# Mutating a minibinder against a YbaB/EbfC family protein

The target is a YbaB/EbfC family nucleoid-associated protein from Mycobacteroides.

Target sequence: MTITPTPPGPDEADRIFSGLDDRGKVAFVERERAALIEGLDRIIAEMSAVKVRAEDPDGIVKLTLGYDSRLQRLTISDGATVDLTPEAITDKLNETVRDAQEEVALMRDEIKDTAIDHMPQISDFWPPPSN

Starting minibinder, 65 residues: MSEEKIEKYAEILHEYFGLDFDEVFTLLKRIKELDENGKDEIERAIELHKVIKDFKDLLKKKKNQ

Structure prediction before any mutation:
Amino acid sequence: MTITPTPPGPDEADRIFSGLDDRGKVAFVERERAALIEGLDRIIAEMSAVKVRAEDPDGIVKLTLGYDSRLQRLTISDGATVDLTPEAITDKLNETVRDAQEEVALMRDEIKDTAIDHMPQISDFWPPPSN
Amino acid sequence: MSEEKIEKYAEILHEYFGLDFDEVFTLLKRIKELDENGKDEIERAIELHKVIKDFKDLLKKKKNQ
Repeated sequence: MTITPTPPGPDEADRIFSGLDDRGKVAFVERERAALIEGLDRIIAEMSAVKVRAEDPDGIVKLTLGYDSRLQRLTISDGATVDLTPEAITDKLNETVRDAQEEVALMRDEIKDTAIDHMPQISDFWPPPSN
Repeated sequence: MSEEKIEKYAEILHEYFGLDFDEVFTLLKRIKELDENGKDEIERAIELHKVIKDFKDLLKKKKNQ
């Protein structure tokens, strides 16, 4: 039986907590608090780092989306309005935005899926009191 | 943990995890208040564990959606 157990859920952590003496309860909660804050900080950092840069195949339209799918930057090459109709530029923009939005959604899903899994397991760090 | 940081956590969890902003804000603010109040050490630990458990339950439910 060497299989590493899955991280304890809220019910298993509650069971562990309930079985500890007063000093153990205090130390356990301090570890839980630290792990929660660390997890929240990681979520903010990973979401804030999401930037998707995309361009059309011809390099005419370049853009950046943030984690909220809002346009942060748009660049259209200097010669585009001479060589392309407004409709053609619009079609390139819409296609580029759709592709970028799809990538942003995938990155958000990855962050959401890993949010709880990155919290440290409290039971693995719980040594007996040394008194 | 500052109130500004608590608001940022609640904002992101609301927008992208679908958690209720006020519920998240309240739970995090209660964690901060327990750190600052002079309660009995074990009484504080019991209450803080309960608040953290409630928070983890919120995150777990939304992950499954």

Every structure and binding effect here is a computed prediction, and none should be taken as an experimental finding.

1. K8E with E23K leaves the predicted complex about as stable as that of the parent (the best design so far, here the starting one). In the binder's first helix, Glu8 rests against the target's Ile44 just as Lys8 does, probably because both have a short hydrocarbon stretch beneath the charge. Position 23, in the second helix, has no lasting contact with either side chain. Binder Lys5 also loses its salt bridge to target Asp41, at no evident net cost. The parent stays.

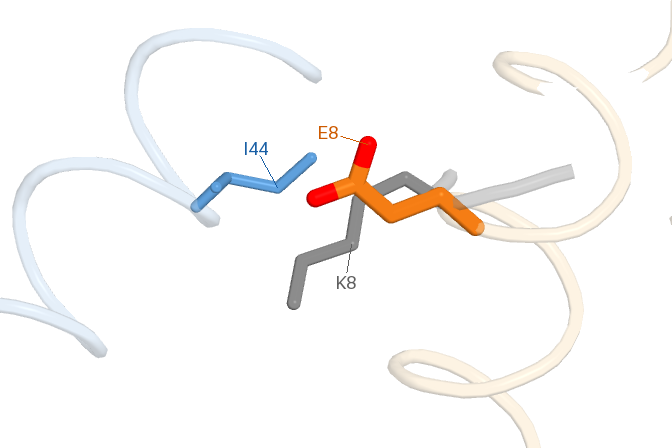
K8E beside target Ile44, with the old side chain in gray, the new one in orange and target residues in blue. In every panel, a dashed line is a polar contact in that particular model; some don't hold up in repeat predictions, and the text doesn't count them.

2. K53E presumably puts the binder on par with the parent in binding the target. Lys53, in the third helix, touches the target's Pro10 and Asp14 and forms a salt bridge with Asp11. Glutamate gives up those contacts and brings a negative charge close to target Asp14 and Glu32. That looks unfavorable, so the contacts do not explain the tie. Lys53 is retained.

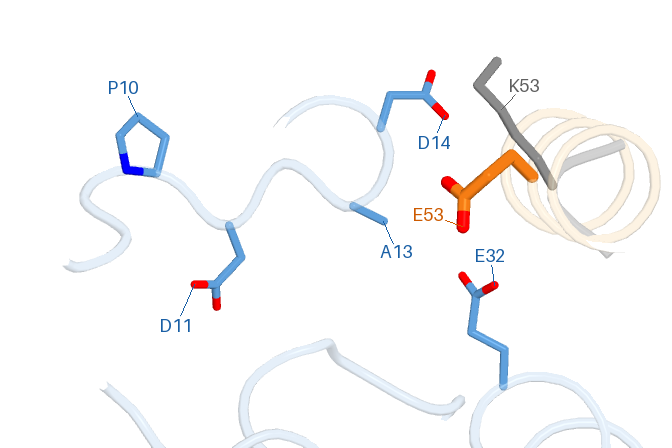
K53E with target Pro10, Asp11, Ala13, Asp14 and Glu32.

3. Judged against the parent, K63A confers no real change in predicted binding. Near the end of the third helix, Lys63 lies against target Ile116 and pairs with Asp117, while alanine holds on to neither. Elsewhere, binder Leu13 comes into contact with target Leu40. A salt bridge so near a chain end may be too mobile to be worth much. The mutation is dropped.

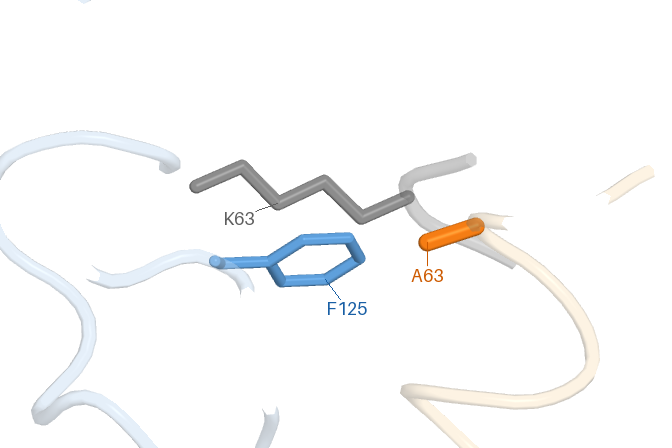
K63A and target Phe125, with the old binder overlaid on the new pose.

4. H49Y with K56Y gives a predicted binder roughly equivalent to the parent. Both sites are in the third helix. His49 hydrogen-bonds to target Asp14 and Glu32 and touches Phe17. Tyr49 loses the Glu32 bond but keeps the other contacts, adds hydrogen bonds to the backbone of Ala13 and Asp14, and reaches Phe28 and Val29. At position 56, the lysine's salt bridge to target Glu32 gives way to a ring that meets Leu36, Pro120, Gln121 and Ile122 and hydrogen-bonds to the Pro120 backbone. The new contacts may merely offset the lost links to Glu32. Neither mutation is kept.

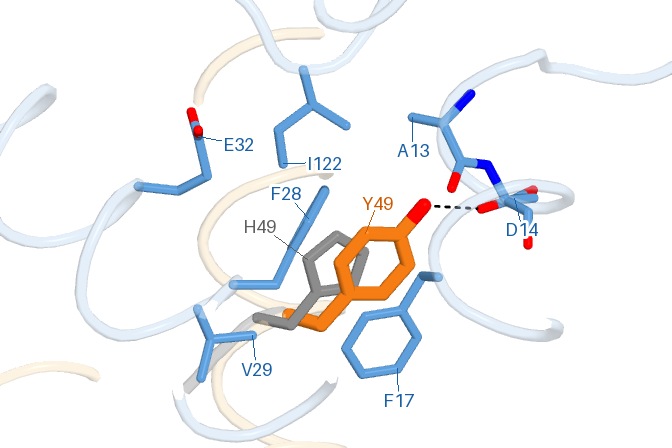
H49Y among target Ala13, Asp14, Phe17, Phe28, Val29, Glu32 and Ile122.

5. With K8S, predicted binding stays level. The short serine no longer reaches target Ile44. Two other contacts also disappear: binder Tyr16 with target Asp68, and the salt bridge from binder Lys63 to target Asp117. Together with the first variant, this suggests that position 8 contributes little. The parent is unchanged.

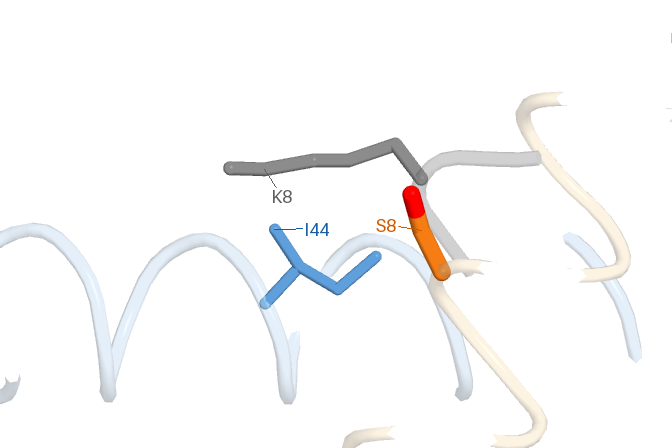
K8S next to target Ile44.

6. E41D leaves the modelled stability of the complex essentially unchanged. Glu41, near the start of the binder's third helix, leans on target Val26. Aspartate has the same charge but is one carbon shorter and loses that contact, which appears to be dispensable. The mutation is not carried forward.

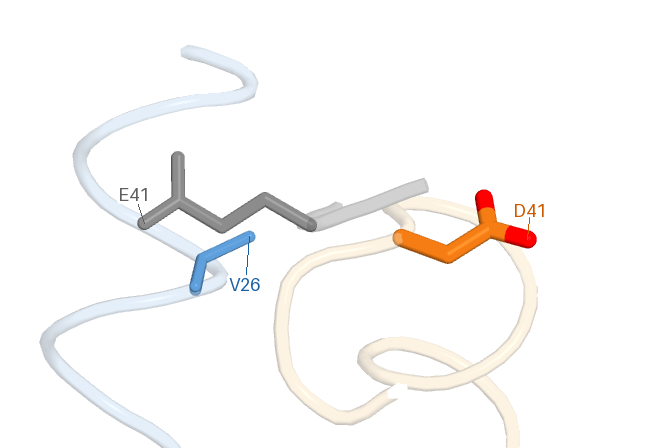
E41D next to target Val26.

7. Y9W with Y16W is expected to bind about as well as the parent. In the first helix, Tyr9 sits against the target's Leu40, Asp41 and Ile44 and hydrogen-bonds to Asp41. Tryptophan, which can also donate a hydrogen bond, preserves all of this and extends to Ile37. Trp16 keeps Tyr16's contacts with target Met47 and Tyr67 but loses Asp68 and Arg108. A gain at one site could be hiding a loss at the other, or both could be neutral. The tyrosines stay.

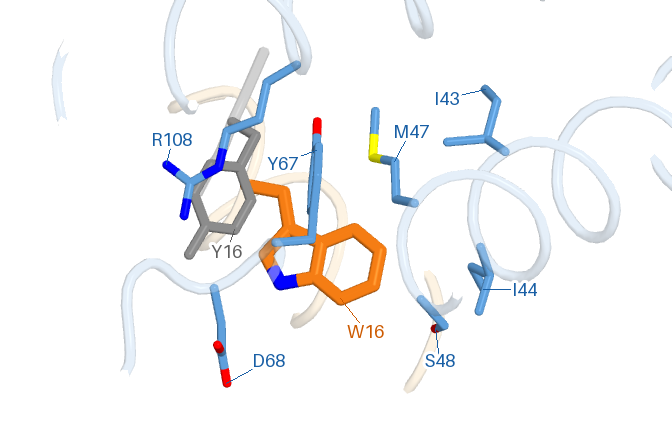
Y16W with target Ile43, Ile44, Met47, Ser48, Tyr67, Asp68 and Arg108.

8. I42L with K63A makes no appreciable difference to computed binding. Leu42, early in the third helix, meets target Asp22 and Lys25 just as its isomer isoleucine does, and Ala63 again gives up target Ile116 and Asp117. Binder Tyr16 trades its contact with target Asp68 for a hydrogen bond to the Tyr67 backbone. With charged neighbors, position 42 probably has little to gain from a reshaped hydrocarbon. Both mutations are set aside.

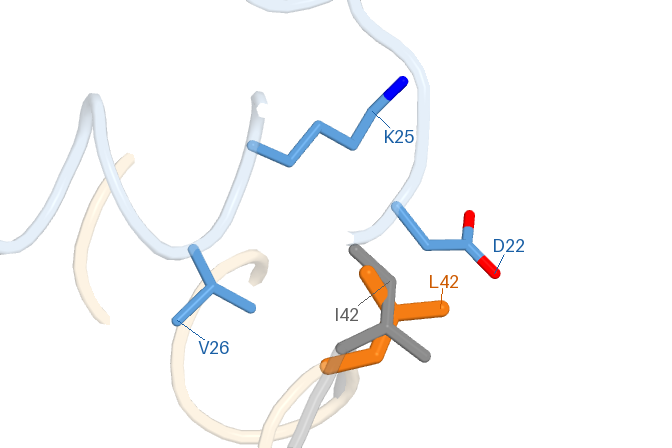
I42L with target Asp22, Lys25 and Val26.

9. Relative to the parent, E41P yields a comparable predicted binder. Proline only grazes target Val26, where glutamate makes a fuller contact. Proline usually disrupts helices, but it is often tolerated in the first turn, which may be why it does no evident harm here. Glu41 remains.

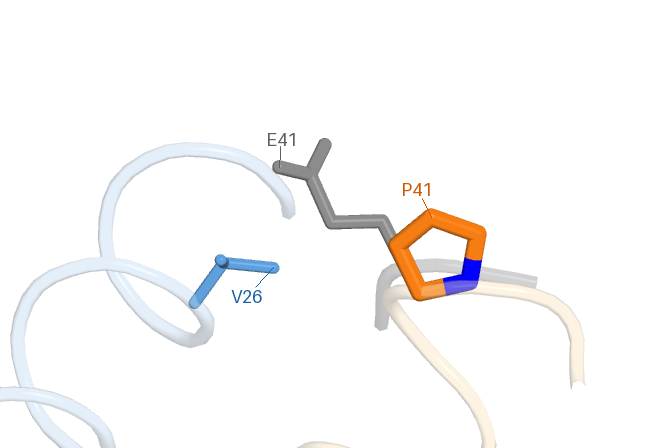
E41P beside target Val26.

10. Given I42K and H49F, modelled binding holds steady. Lys42 loses isoleucine's contact with target Lys25 but forms a salt bridge with Asp22. Phe49 lies against target Asp14, Phe17 and Phe28, yet its ring cannot make histidine's hydrogen bonds to Asp14 and Glu32. Polar and nonpolar gains and losses may balance, though the pair cannot be separated. The parent stands.

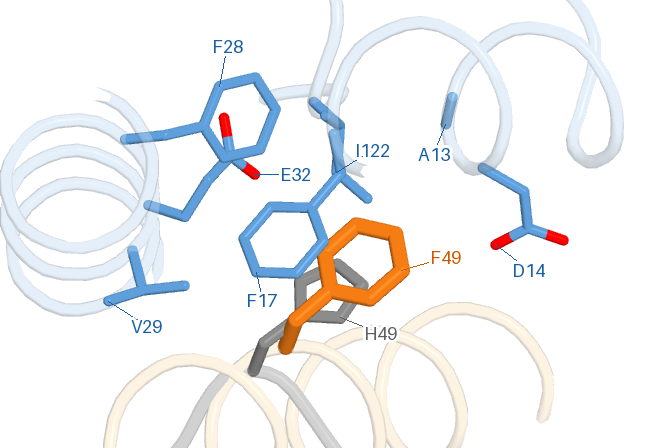
H49F among target Ala13, Asp14, Phe17, Phe28, Val29, Glu32 and Ile122.

11. A45S neither stabilizes nor destabilizes the predicted complex to any clear degree. Ala45, in the third helix, faces target Val26. Serine keeps that contact and adds Val29, while binder Tyr16 slips away from target Asp68. Valine side chains offer a hydroxyl no hydrogen-bonding partner, so there is plausibly little to gain. Alanine is kept.

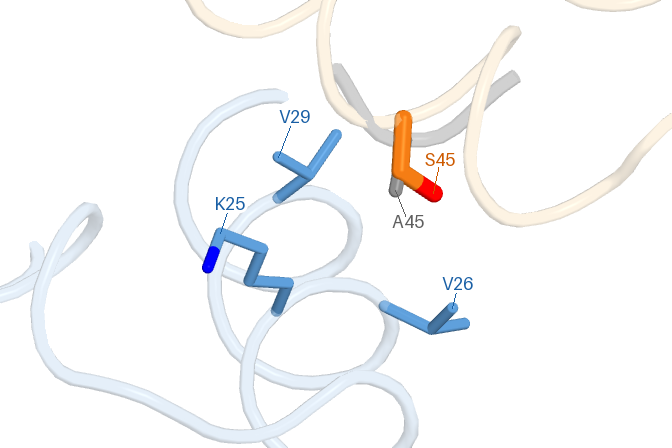
A45S with target Lys25, Val26 and Val29.

12. A45G with L59I presumably matches the parent in binding. Without a methyl group, Gly45 loses target Val26 and only brushes Phe17 and Val29. Late in the third helix, Leu59 just skims target Ile116 and Met119, whereas Ile59 settles against Met119. Binder Tyr16 also gains a backbone hydrogen bond to target Lys112. These shifts may cancel or simply be too small to matter, and neither mutation is adopted.

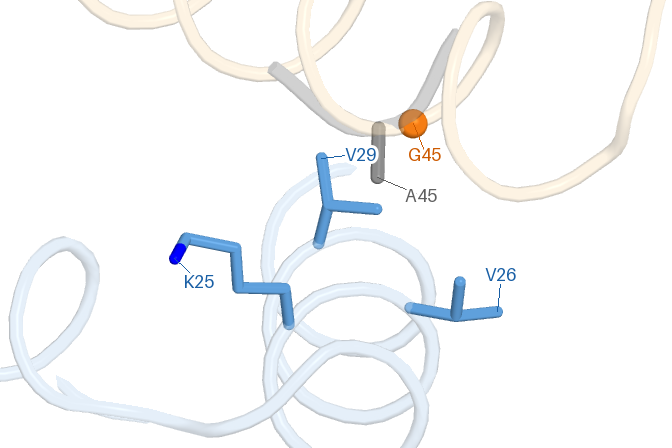
A45G with target Lys25, Val26 and Val29.

13. Compared with the parent, I42L with H49Y brings no clear change in predicted binding. Leu42 again reproduces isoleucine's contacts with target Asp22 and Lys25. Tyr49 again exchanges the hydrogen bond to target Glu32 for bonds to the backbone of Ala13 and Asp14, with its ring against Asp14, Phe17, Phe28 and Val29. Since the change at 42 is so conservative, the tyrosine seems to be about an even trade here. The parent carries on.

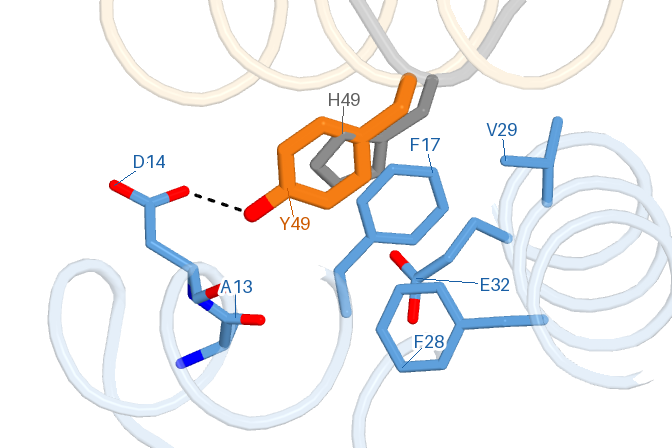
H49Y with target Ala13, Asp14, Phe17, Phe28, Val29 and Glu32.

14. H49Y with L59F makes the design a better predicted binder than the parent. Tyr49 sits much as before, hydrogen-bonded to target Asp14 and the backbone of Ala13 and Asp14, and touching Phe17 and Phe28. Where Leu59 hardly reaches target Ile116 and Met119, the larger Phe59 presses against both and against Pro120. Binder Lys60 now meets Pro120 too, while binder Tyr16 and Lys53 lose their contacts with target Asp68 and Asp14, respectively. A broad ring plausibly covers this nonpolar patch better than leucine or isoleucine can. The earlier Tyr49 variants were ties, which points toward Phe59, but it is not tested alone and the gain may need both. This pair becomes the new parent.

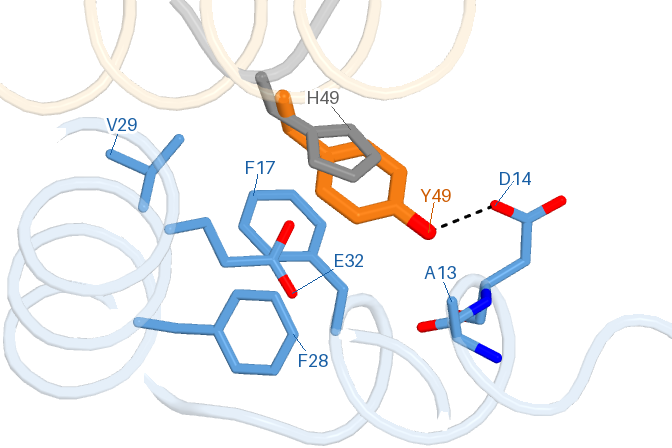
H49Y surrounded by target Ala13, Asp14, Phe17, Phe28, Val29 and Glu32.

15. With K63V, predicted binding drops. In this parent Lys63 has no persistent contact with the target, and valine actually gains one with Ile116. However, binder Phe59 and Lys60 both lose target Pro120, and binder Ile46 loses target Phe17. Alanine was tolerated here in the earlier parent, so the missing charge is an unlikely explanation. Valine is β-branched and less suited to a helix, and it may shift the helix end away from Pro120. Lys63 stays.

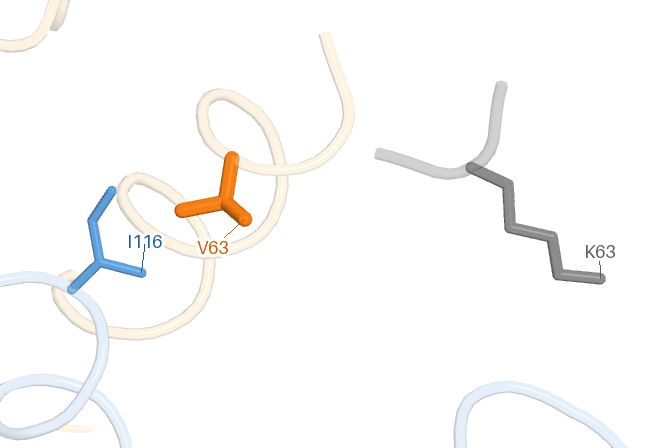
K63V and target Ile116, with the old binder overlaid on the new pose.

16. K60R stabilizes the predicted complex with the target. Lys60, next to Phe59 in the third helix, touches only target Pro120. Arginine keeps that contact, reaches Pro10 as well and hydrogen-bonds to the Pro120 backbone. Its flat guanidinium group can lie against proline rings and donate hydrogen bonds, which likely helps it span these two parts of the target. As the only mutation in this variant, it earns the credit and is kept.

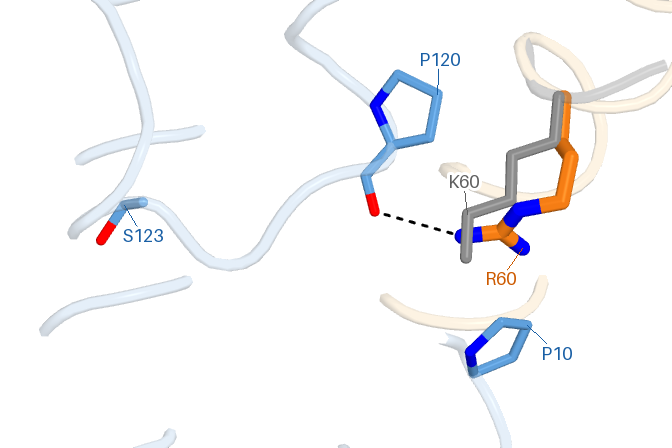
K60R with target Pro10, Pro120 and Ser123.

The best design overall carries H49Y, L59F and K60R. It is predicted to bind far better than the starting design, and its interface is modelled with confidence.

Final sequence: MSEEKIEKYAEILHEYFGLDFDEVFTLLKRIKELDENGKDEIERAIELYKVIKDFKDLFRKKKNQ

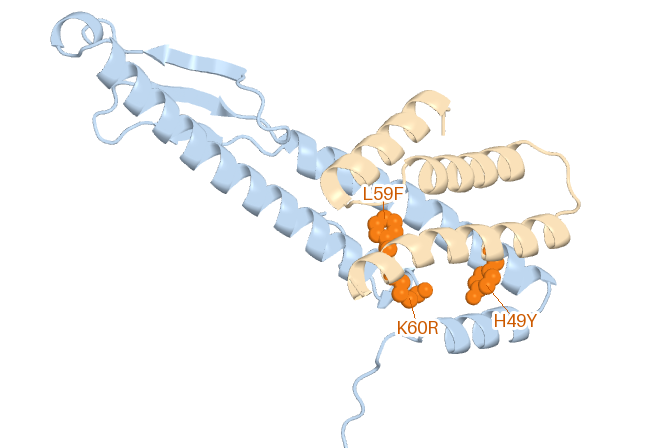
The final complex, with the target in pale blue, the binder in pale orange and the side chains that differ from the start as orange spheres.

So what does this target want from a binder? The predictions favor a firm hold on its Ile116, Met119 and Pro120, with a large aromatic at binder position 59 and an arginine at 60 that reaches Pro10 and bonds to the Pro120 backbone. At 49 they are consistent with a tyrosine, whose ring meets target Phe17 and Phe28 and whose hydroxyl suits the Ala13 and Asp14 backbone, though its separate benefit is unproven.

The rest of the modelled interface relies largely on aromatic and aliphatic side chains. Binder Tyr9 covers target Leu40 and Ile44 and bonds to Asp41, Tyr16 meets Met47 and Tyr67, and Phe17 lies against Ile43, Ala115 and Ile116. In the third helix, Leu48, Ile52 and Phe55 follow target Val29, Arg33, Leu36 and Leu40. Salt bridges from binder Lys5, Asp35, Arg44, Lys53, Lys56 and Lys63 meet complementary charges on the target. Many of these positions were never varied, so their roles are inferred from structure alone.

The substitutions tried at binder positions 8, 41, 42, 45 and 53 offer little predicted gain, and extra contacts alone do not guarantee one. The predictions argue against valine at 63 and, by inference, against changes that pull positions 59 and 60 away from the target's Pro120.